Tuning a nanobody against a bacterial CENP-V/GFA protein

The target is a bacterial CENP-V/GFA domain-containing protein.

Target sequence: MSEIQGSCLCGSVNLSTAKINPHIAACHCNMCRKWGGGALLGVECNDDISFSGEENIAVYQSSQWAERGFCKQCGSHLFYRLKENNHYFIPAGIFDQSEDLLFDLQVFIEEKPEYYSFANQTKNLTGEELLAQFSSDRSQ

Starting nanobody sequence: QLQLVESGGGLVQAGGSLRLSCTASGSADLMGWFRQGPGKEREFVAYIFSVGGTTYYADSVKGRFTISRDNAKNTLYLQMNSLKSEDTAVYYCAAADGFGGVRVVWGKGTRVTVSS

In silico complex, binder last:
């Protein structure tokens, strides 16, 4: 059972997890692009994530449901977190090892500016398609 | 718990206009409108992001409907112009947040009837 580890740029914050979804999704929404200067290439990590150096983590409450964490010392973006279920999305570059990560999904593709494109073969979803996936249960 | 309350529905003649409102009990990154006509499945109308204010519309309403939001009041609007009988539906406000829209909350809806 291998543990996957990562850190902020300055090393003040470290994280580890035994469970990741090995897929990278790019989020092109306005909030993600304003936060990091480009798409957020995130890896889903559920509730099995541990941090050290938590006193160096600053948090921005981005909505009622979500917050974004970063290192106070170096500014490295560490996570997007859904508060209700403690569901984390970690920038892929935070992890020390990337060999098993596969970039295969882009979300909010309609928000992607024209000045970049990824060459990867990905499934591309609009906000409408994402909302429709979850809202299909409303017909009950 | 985020709660959404729609208002502004009613009876209107074809060619007329109506403005819907949706008041949220808190902030959300993404808000939008869906509708369900009689005997039909629910369909997308429009959505808008809180940051940047970028808007997206279903082809059937482009040029006729305008979505907007007032983030200070946590209120979403839908201005509906040049209404057609096909626009008759219950209109639902939806709010979502998160990477990939993992969490969606719905209002109870407001009825719009367009008479010809």
């Amino acid at each position: 059972m291998s543990e996957i580890q990562g850190s902020c740029l300055c090393g003040s914050v470290n994280l580890s997890t035994a469970k990741i979804n090995p897929h990278i999704a790019a989020c092109h929404c306005n909030m993600c692009r304003k936060w990091g200067g480009g798409a957020l290439l995130g890896v889903e990590c559920n509730d099995d994530i541990s941090f050290s150096g938590e006193e160096n983590i600053a948090v921005y409450q981005s909505s009622q449901w979500a917050e974004r964490g970063f290192c106070k010392q170096c500014g490295s973006h560490l996570f997007y977190r859904l508060k209700e279920n403690n569901h984390y999305f970690i920038p892929a570059g935070i992890f020390d090892q990337s060999e098993d990560l596969l970039f295969d999904l882009q979300v909010f593709i309609e928000e992607k500016p024209e000045y970049y494109s990824f060459a990867n073969q990905t499934k591309n979803l609009t906000g409408e398609e994402l909302l429709a996936q979850f809202s299909s249960d409303r017909s009950q | 718990q985020l709660q959404l309350v729609e208002s502004g529905g009613g009876l209107v003649q074809a060619g007329g206009s109506l403005r819907l409102s949706c008041t949220a009990s808190g902030s959300a990154d993404l808000m939008g409108w869906f509708r369900q006509g009689p005997g039909k499945e629910r369909e997308f109308v429009a959505y808008i992001f809180s940051v940047g204010g970028t808007t997206y519309y279903a082809d059937s309403v482009k040029g006729r409907f305008t979505i907007s939001r007032d983030n200070a009041k946590n209120t979403l609007y839908l201005q509906m112009n040049s209404l057609k009988s096909e626009d008759t539906a219950v209109y639902y406000c939806a709010a979502a947040d998160g990477f990939g829209g993992v969490r969606v909350v719905w209002g109870k809806g407001t009825r719009v009837t367009v008479s010809s």

Every structure and binding outcome here is a computed prediction, with no laboratory measurement behind it.

The first trial, Y56->N, is predicted to make the binder hold the target about as well as before. Binder Y56 lies against target E110 and E111, hydrogen bonding to the backbone of E110 and to E111, whereas asparagine only grazes E110. Those contacts appear dispensable, and the starting design remains the baseline, the best design so far on which each trial builds.

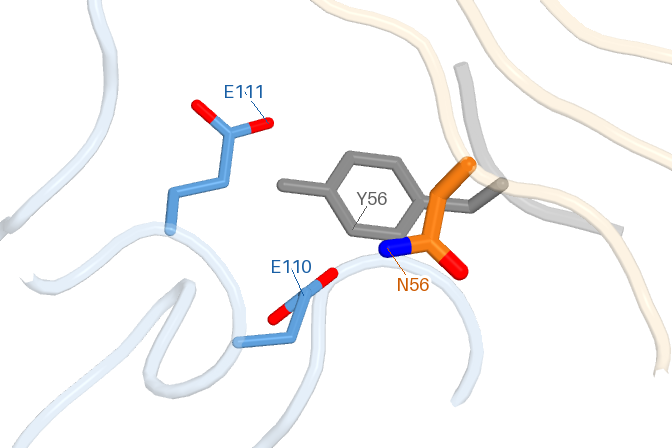
Binder Y56->N beside target E110 and E111, with the old side chain in gray, the new one in orange and target residues in blue. Dashes in these pictures mark polar contacts in a single prediction; some don't hold up in repeat predictions, and the text doesn't count them.

Grafting S50->Y onto the baseline leaves its predicted grip essentially unchanged. The serine just brushes target M31, and the tyrosine finds no lasting partner, while binder D29 loses its own contact with M31. The added ring seems to have little to do here, and it is not kept.

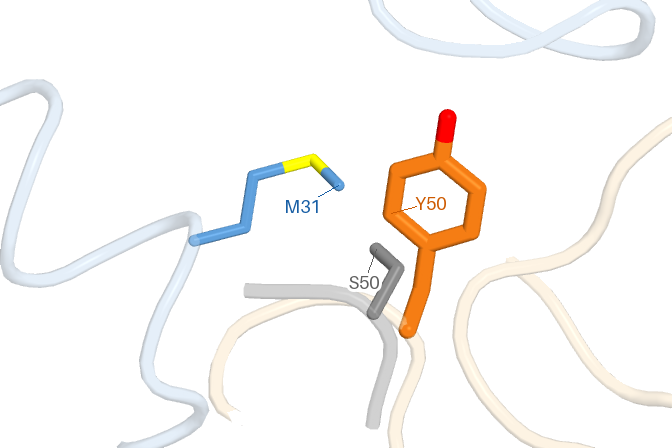
Binder S50->Y, shown with target M31.

When you put Y56->L into the binder, predicted affinity falls. Where tyrosine meets target E110 and E111, the leucine variant cannot be placed reliably, and it is dropped. Since asparagine is tolerated, a reasonable inference is that this acidic patch prefers a polar neighbor to a purely greasy one.

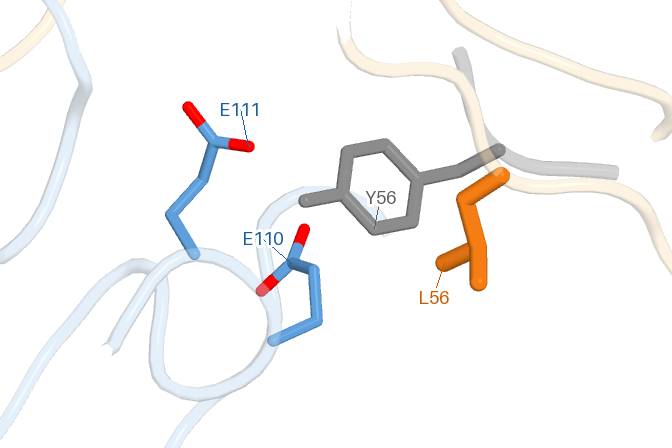
Binder Y56->L, shown with target E110 and E111.

The replacement D29->W is predicted to be strongly affinity-reducing. Binder D29 rests against target M31, but with tryptophan there is no dependable model of the complex. The large ring may be hard to fit, although no new contacts are available to confirm that. The aspartate stays.

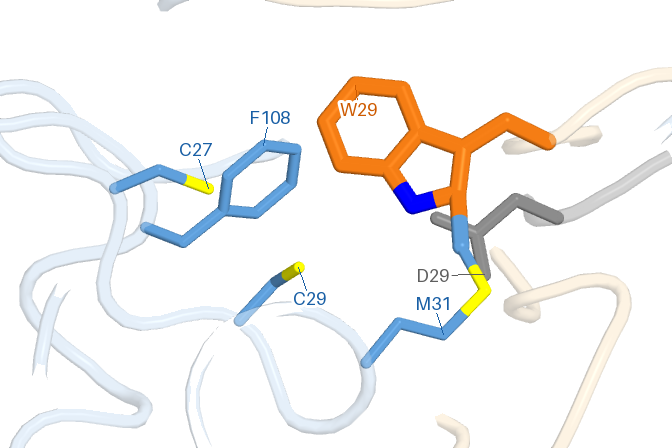
Binder D29->W, shown with target C27, C29, M31 and F108.

The V104->F variant's modelled grip is neither appreciably tighter nor looser than before. Both side chains sit against target L131 and F134, so the larger one reaches no new partner on this hydrophobic surface. Elsewhere, binder R42 loses a hydrogen bond to the backbone of target S135. The baseline keeps valine.

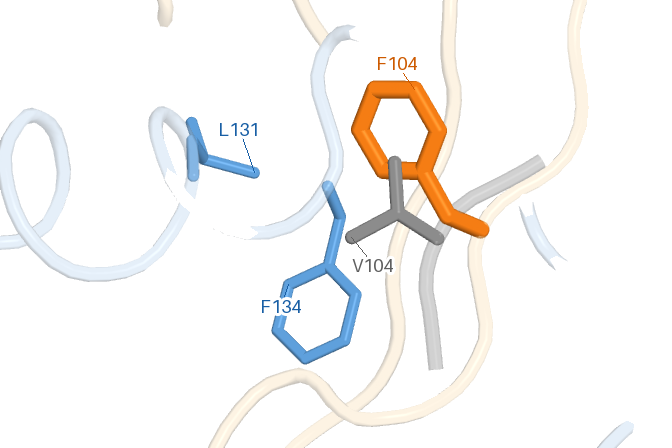
Binder V104->F, shown with target L131 and F134.

Making D97->A is expected to leave binding much the same. Alanine still touches target W65 but gives up the aspartate's hydrogen bonds to target S63 and Y80. Binder D29 picks up bonds to those same residues, which may explain why the loss is tolerated. Binder R42 again loses its bond to target S135, and the replacement is not kept.

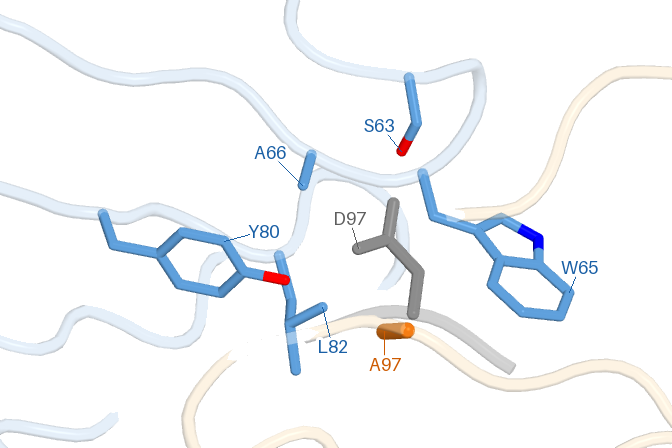
Binder D97->A, shown with target S63, W65, A66, Y80 and L82.

Grafting Y47->F onto the baseline greatly loosens its predicted grip. Binder Y47 lies against target G127 and E128 and hydrogen bonds to E110 and the backbone of G127. Phenylalanine lacks only the hydroxyl, yet the variant has no trustworthy bound arrangement. That suggests the hydroxyl is an important polar anchor, and tyrosine stays.

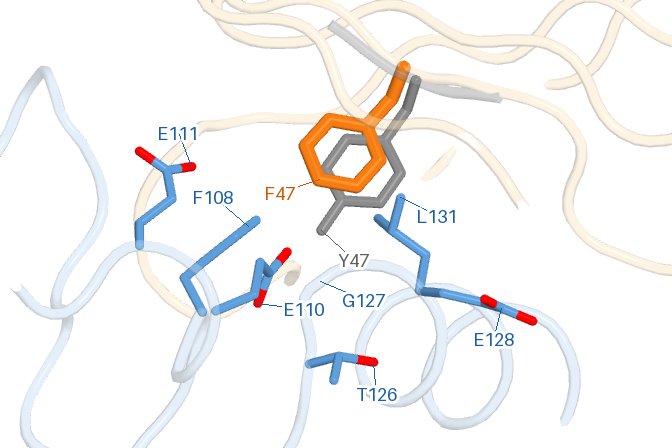
Binder Y47->F amid target residues including E110, G127 and E128.

When you put V102->F into the binder, computed affinity holds roughly steady. Valine contacts target L82, while phenylalanine meets target F134 instead. One hydrophobic contact is exchanged for another, apparently an even trade, and the baseline is unchanged.

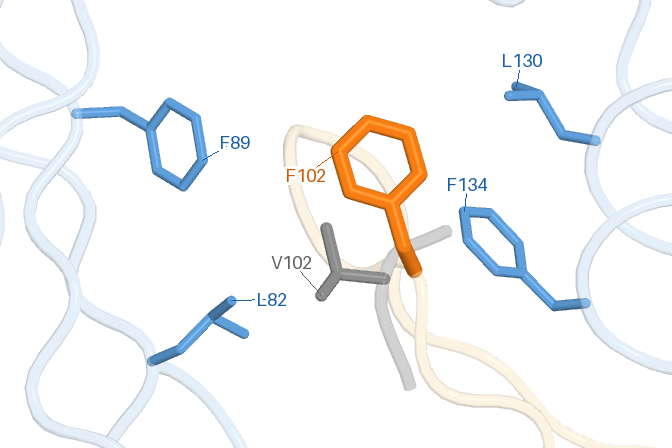
Binder V102->F, shown with target L82, F89, L130 and F134.

The replacement G100->P comes out as roughly affinity-neutral in the prediction. Glycine only skims target V107, F108 and L130, whereas proline settles against target A25, L105 and V107. Meanwhile binder V105 loses contact with target W65, which may offset the gain. Glycine is retained.

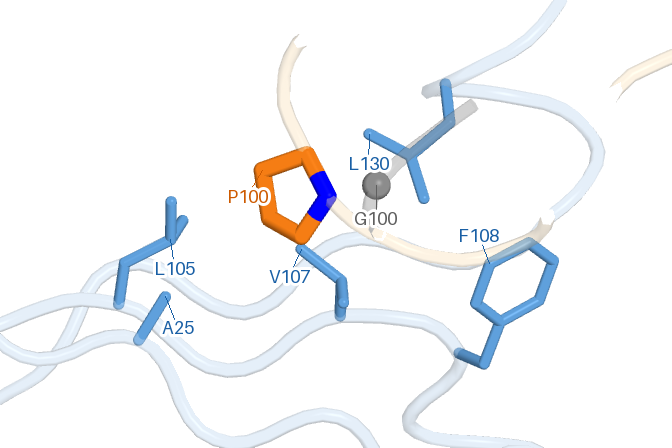
Binder G100->P, shown with target A25, L105, V107, F108 and L130.

The T54->S variant's predicted grip is tighter than before. Threonine makes only glancing contact with target N30 and E111, but serine forms a hydrogen bond to E111. Both carry a hydroxyl, so shedding the methyl group plausibly frees it to turn toward the carboxylate. This variant becomes the baseline.

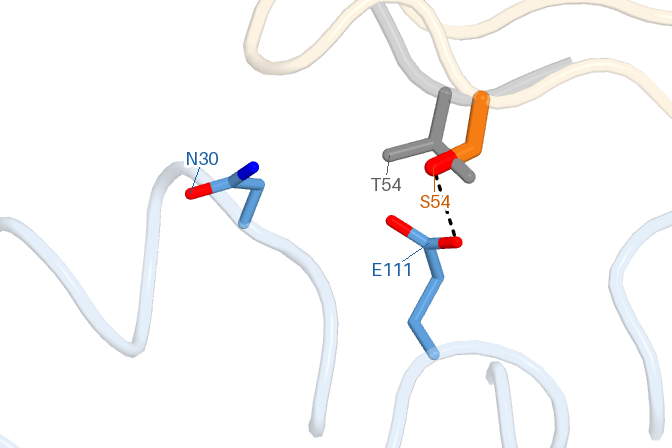
Binder T54->S, shown with target N30 and E111.

Adding G98->P is predicted to make the design bind worse. Glycine sits lightly by target Y80 and F108, and proline presses on F108. Other binder residues gain contacts: D29 with target Y80, F49 with target M31, and D97 with target L82. However, binder S27 loses its backbone-to-backbone hydrogen bond with target Q64, and binder Y47 loses its bond to target G127 and its contact with E128. The rigid proline may reshape the loop at a cost to the wider fit, and it is set aside.

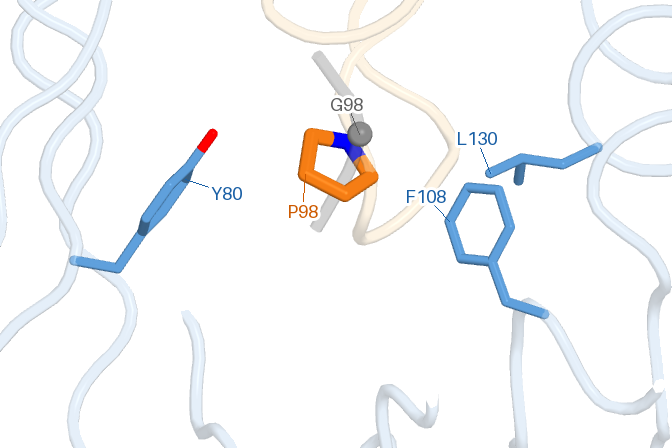
Binder G98->P, shown with target Y80, F108 and L130.

Grafting S27->Y, A28->K and L30->F together onto the baseline sharply loosens its modelled grip. In the baseline, binder S27 hydrogen bonds to the backbone of target Q64, binder A28 touches target W65, and binder L30 lies against target F108 and L131. Each replacement is larger, so crowding is possible, but the variant cannot be positioned with confidence and no single change can be blamed. None is kept.

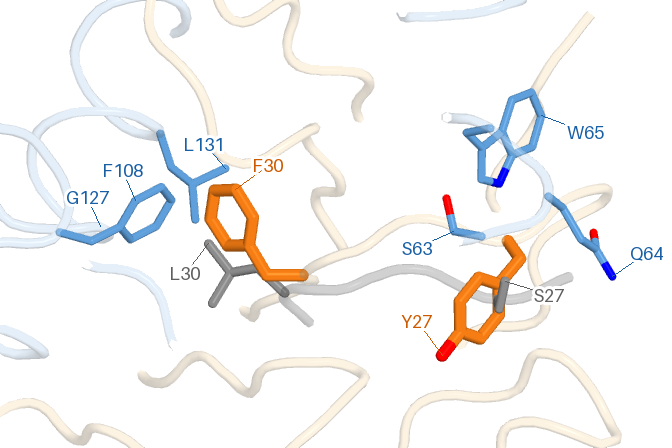
Binder S27->Y and L30->F, shown with target S63, Q64, W65, F108, G127 and L131.

When you put A95->W, G100->I and V102->W into the binder, predicted affinity stays about level. Binder position 95 only grazes target W65 either way. I100 reaches target A25, F89 and V107, where glycine has no stable contact. V102 merely brushes target F134 in this baseline, while W102 leans on target L130 and hydrogen bonds to its backbone. Binder L2 also gains contact with target Q64. These additions do not explain the flat result, and the baseline stands.

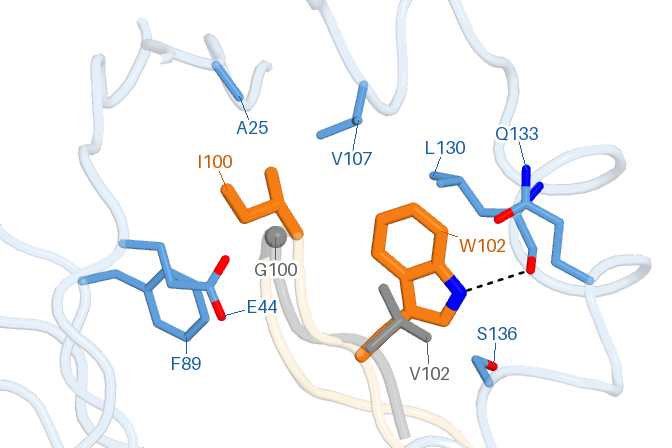
Binder V102->W and G100->I amid target residues including A25, F89, V107 and L130.

The combination of F49->R, F99->I and V102->L is predicted to be strongly affinity-enhancing. Binder R49 keeps the phenylalanine's contacts with target C29, F108 and E111 and adds a salt bridge to E111. Binder I99 retains target C27, Y80 and F89 while exchanging L40 for C32. Binder L102 nestles against target L130, L131 and F134, where valine only brushes F134.

Binder Y47 also changes partners, gaining contact with target E110 and E111 and a hydrogen bond to E111, while losing its bond to G127 and its contacts with E128 and L131. A positive charge beside the acidic patch and a fuller hydrophobic fit are both plausible contributors, but the trial cannot separate them. All three replacements enter the baseline.

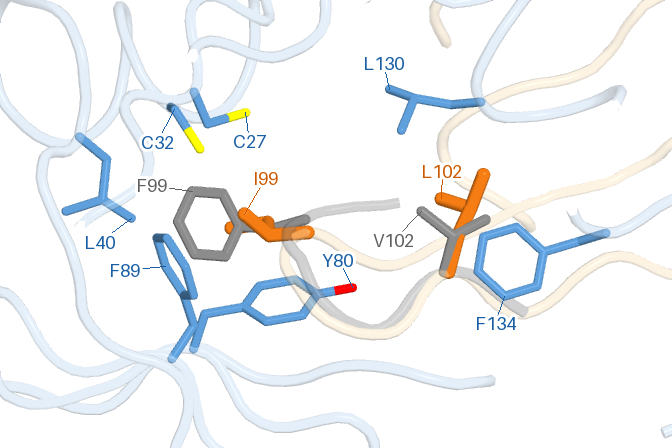
Binder F99->I and V102->L, shown with target C27, C32, L40, Y80, F89, L130 and F134.

With S27->T, D29->Y and R103->Y, the variant's predicted grip is far looser than before. Binder T27 loses the serine's hydrogen bonds to target Q64 and only skims S63 and Q64. Binder Y29 keeps target M31, adds C29 and F108, and hydrogen bonds to E111 and the backbone of N30. Binder Y103 keeps target W65, trades Q140 for L82, and meets E84 with a hydrogen bond in place of a salt bridge.

The whole binder shifts as well. Its Y47 gives up close contact with target E110 and E111, including the bond to E111, for E128 and L131, while its R49 gains a salt bridge to E110. The displacement may cost more than the new contacts return, and the set is discarded.

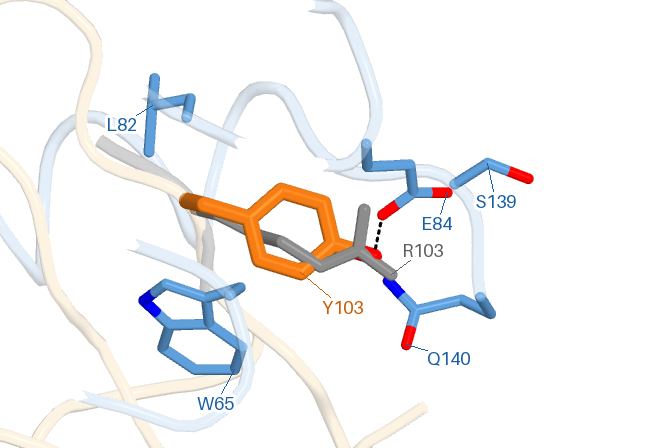
Binder R103->Y, shown with target W65, L82, E84, S139 and Q140.

Together, G26->H, R49->W and A96->E are expected to make the design bind far worse. Binder G26 is only lightly in touch with target Q64, as is binder A96 with target W65 and L131, while binder R49 contacts target C29 and F108 and pairs with E111. The variant yields no reliable complex. Tryptophan cannot form that salt bridge, a plausible cost, but either of the other replacements could also be responsible. The baseline stays.

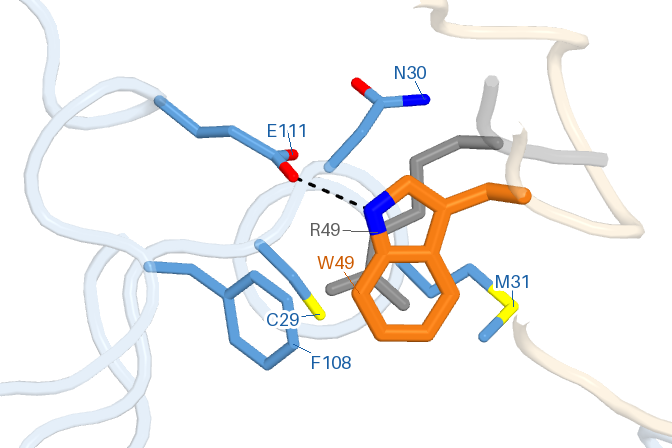
Binder R49->W, shown with target C29, N30, M31, F108 and E111.

Grafting R103->Y alone onto the baseline improves its predicted grip. Arginine touches target W65 and Q140, with a salt bridge to E84 and a hydrogen bond to the backbone of Q140. Tyrosine instead lies against target W65, L82 and E84, and binder A95 now meets W65 too. An aromatic ring seems to suit this partly hydrophobic surface better than a flexible, charged chain, and the replacement is kept. The earlier setback involving it therefore probably stems from S27->T, D29->Y or the way the changes combine.

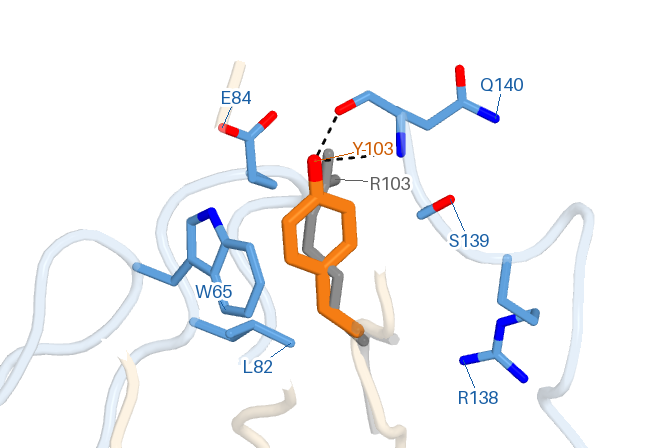
Binder R103->Y, shown with target W65, L82, E84, R138, S139 and Q140.

The best design overall carries F49->R, T54->S, F99->I, V102->L and R103->Y. It is predicted to bind far better than the starting nanobody, and its interface is modelled with confidence.

Final sequence: QLQLVESGGGLVQAGGSLRLSCTASGSADLMGWFRQGPGKEREFVAYIRSVGGSTYYADSVKGRFTISRDNAKNTLYLQMNSLKSEDTAVYYCAAADGIGGLYVVWGKGTRVTVSS

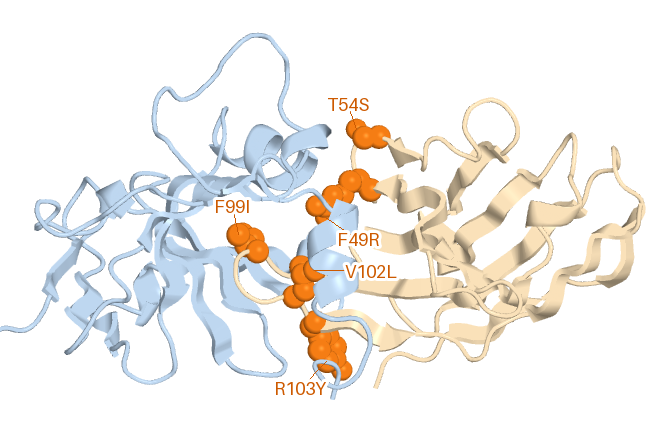
The whole final complex, with the target in pale blue, the binder in pale orange and side chains that differ from the start as orange spheres.

At the target's acidic E110 and E111, the predictions favor hydrogen bond donors and a complementary charge. That means binder Y47 with its hydroxyl intact, serine at 54, and a polar side chain such as tyrosine or asparagine at 56. Arginine at 49 fits the same picture, although its support comes from a combined trial.

On the target's hydrophobic surfaces, the predictions favor aliphatic and aromatic partners. Binder I99 meets target C27, Y80 and F89, and binder L102 covers target F108, L130, L131 and F134, though neither replacement is tested alone. Binder L30, F34 and V104 also gather around target L131. Target W65 is surrounded by binder L2, A28, A95, D97, V105 and Y103, with tyrosine preferred to arginine at 103 even at the price of a salt bridge.

The predictions argue against phenylalanine at binder position 47, leucine at 56, proline at 98 and tryptophan at 29. Less directly, the combined trials caution against enlarging binder residues 27 to 30, disturbing the bonds from S27 to target Q64, or replacing R49 with tryptophan. Extra bulk often brings no predicted benefit, so the favored binder pairs polar groups with the acidic patch and fills the hydrophobic surfaces without shifting its seat on the target.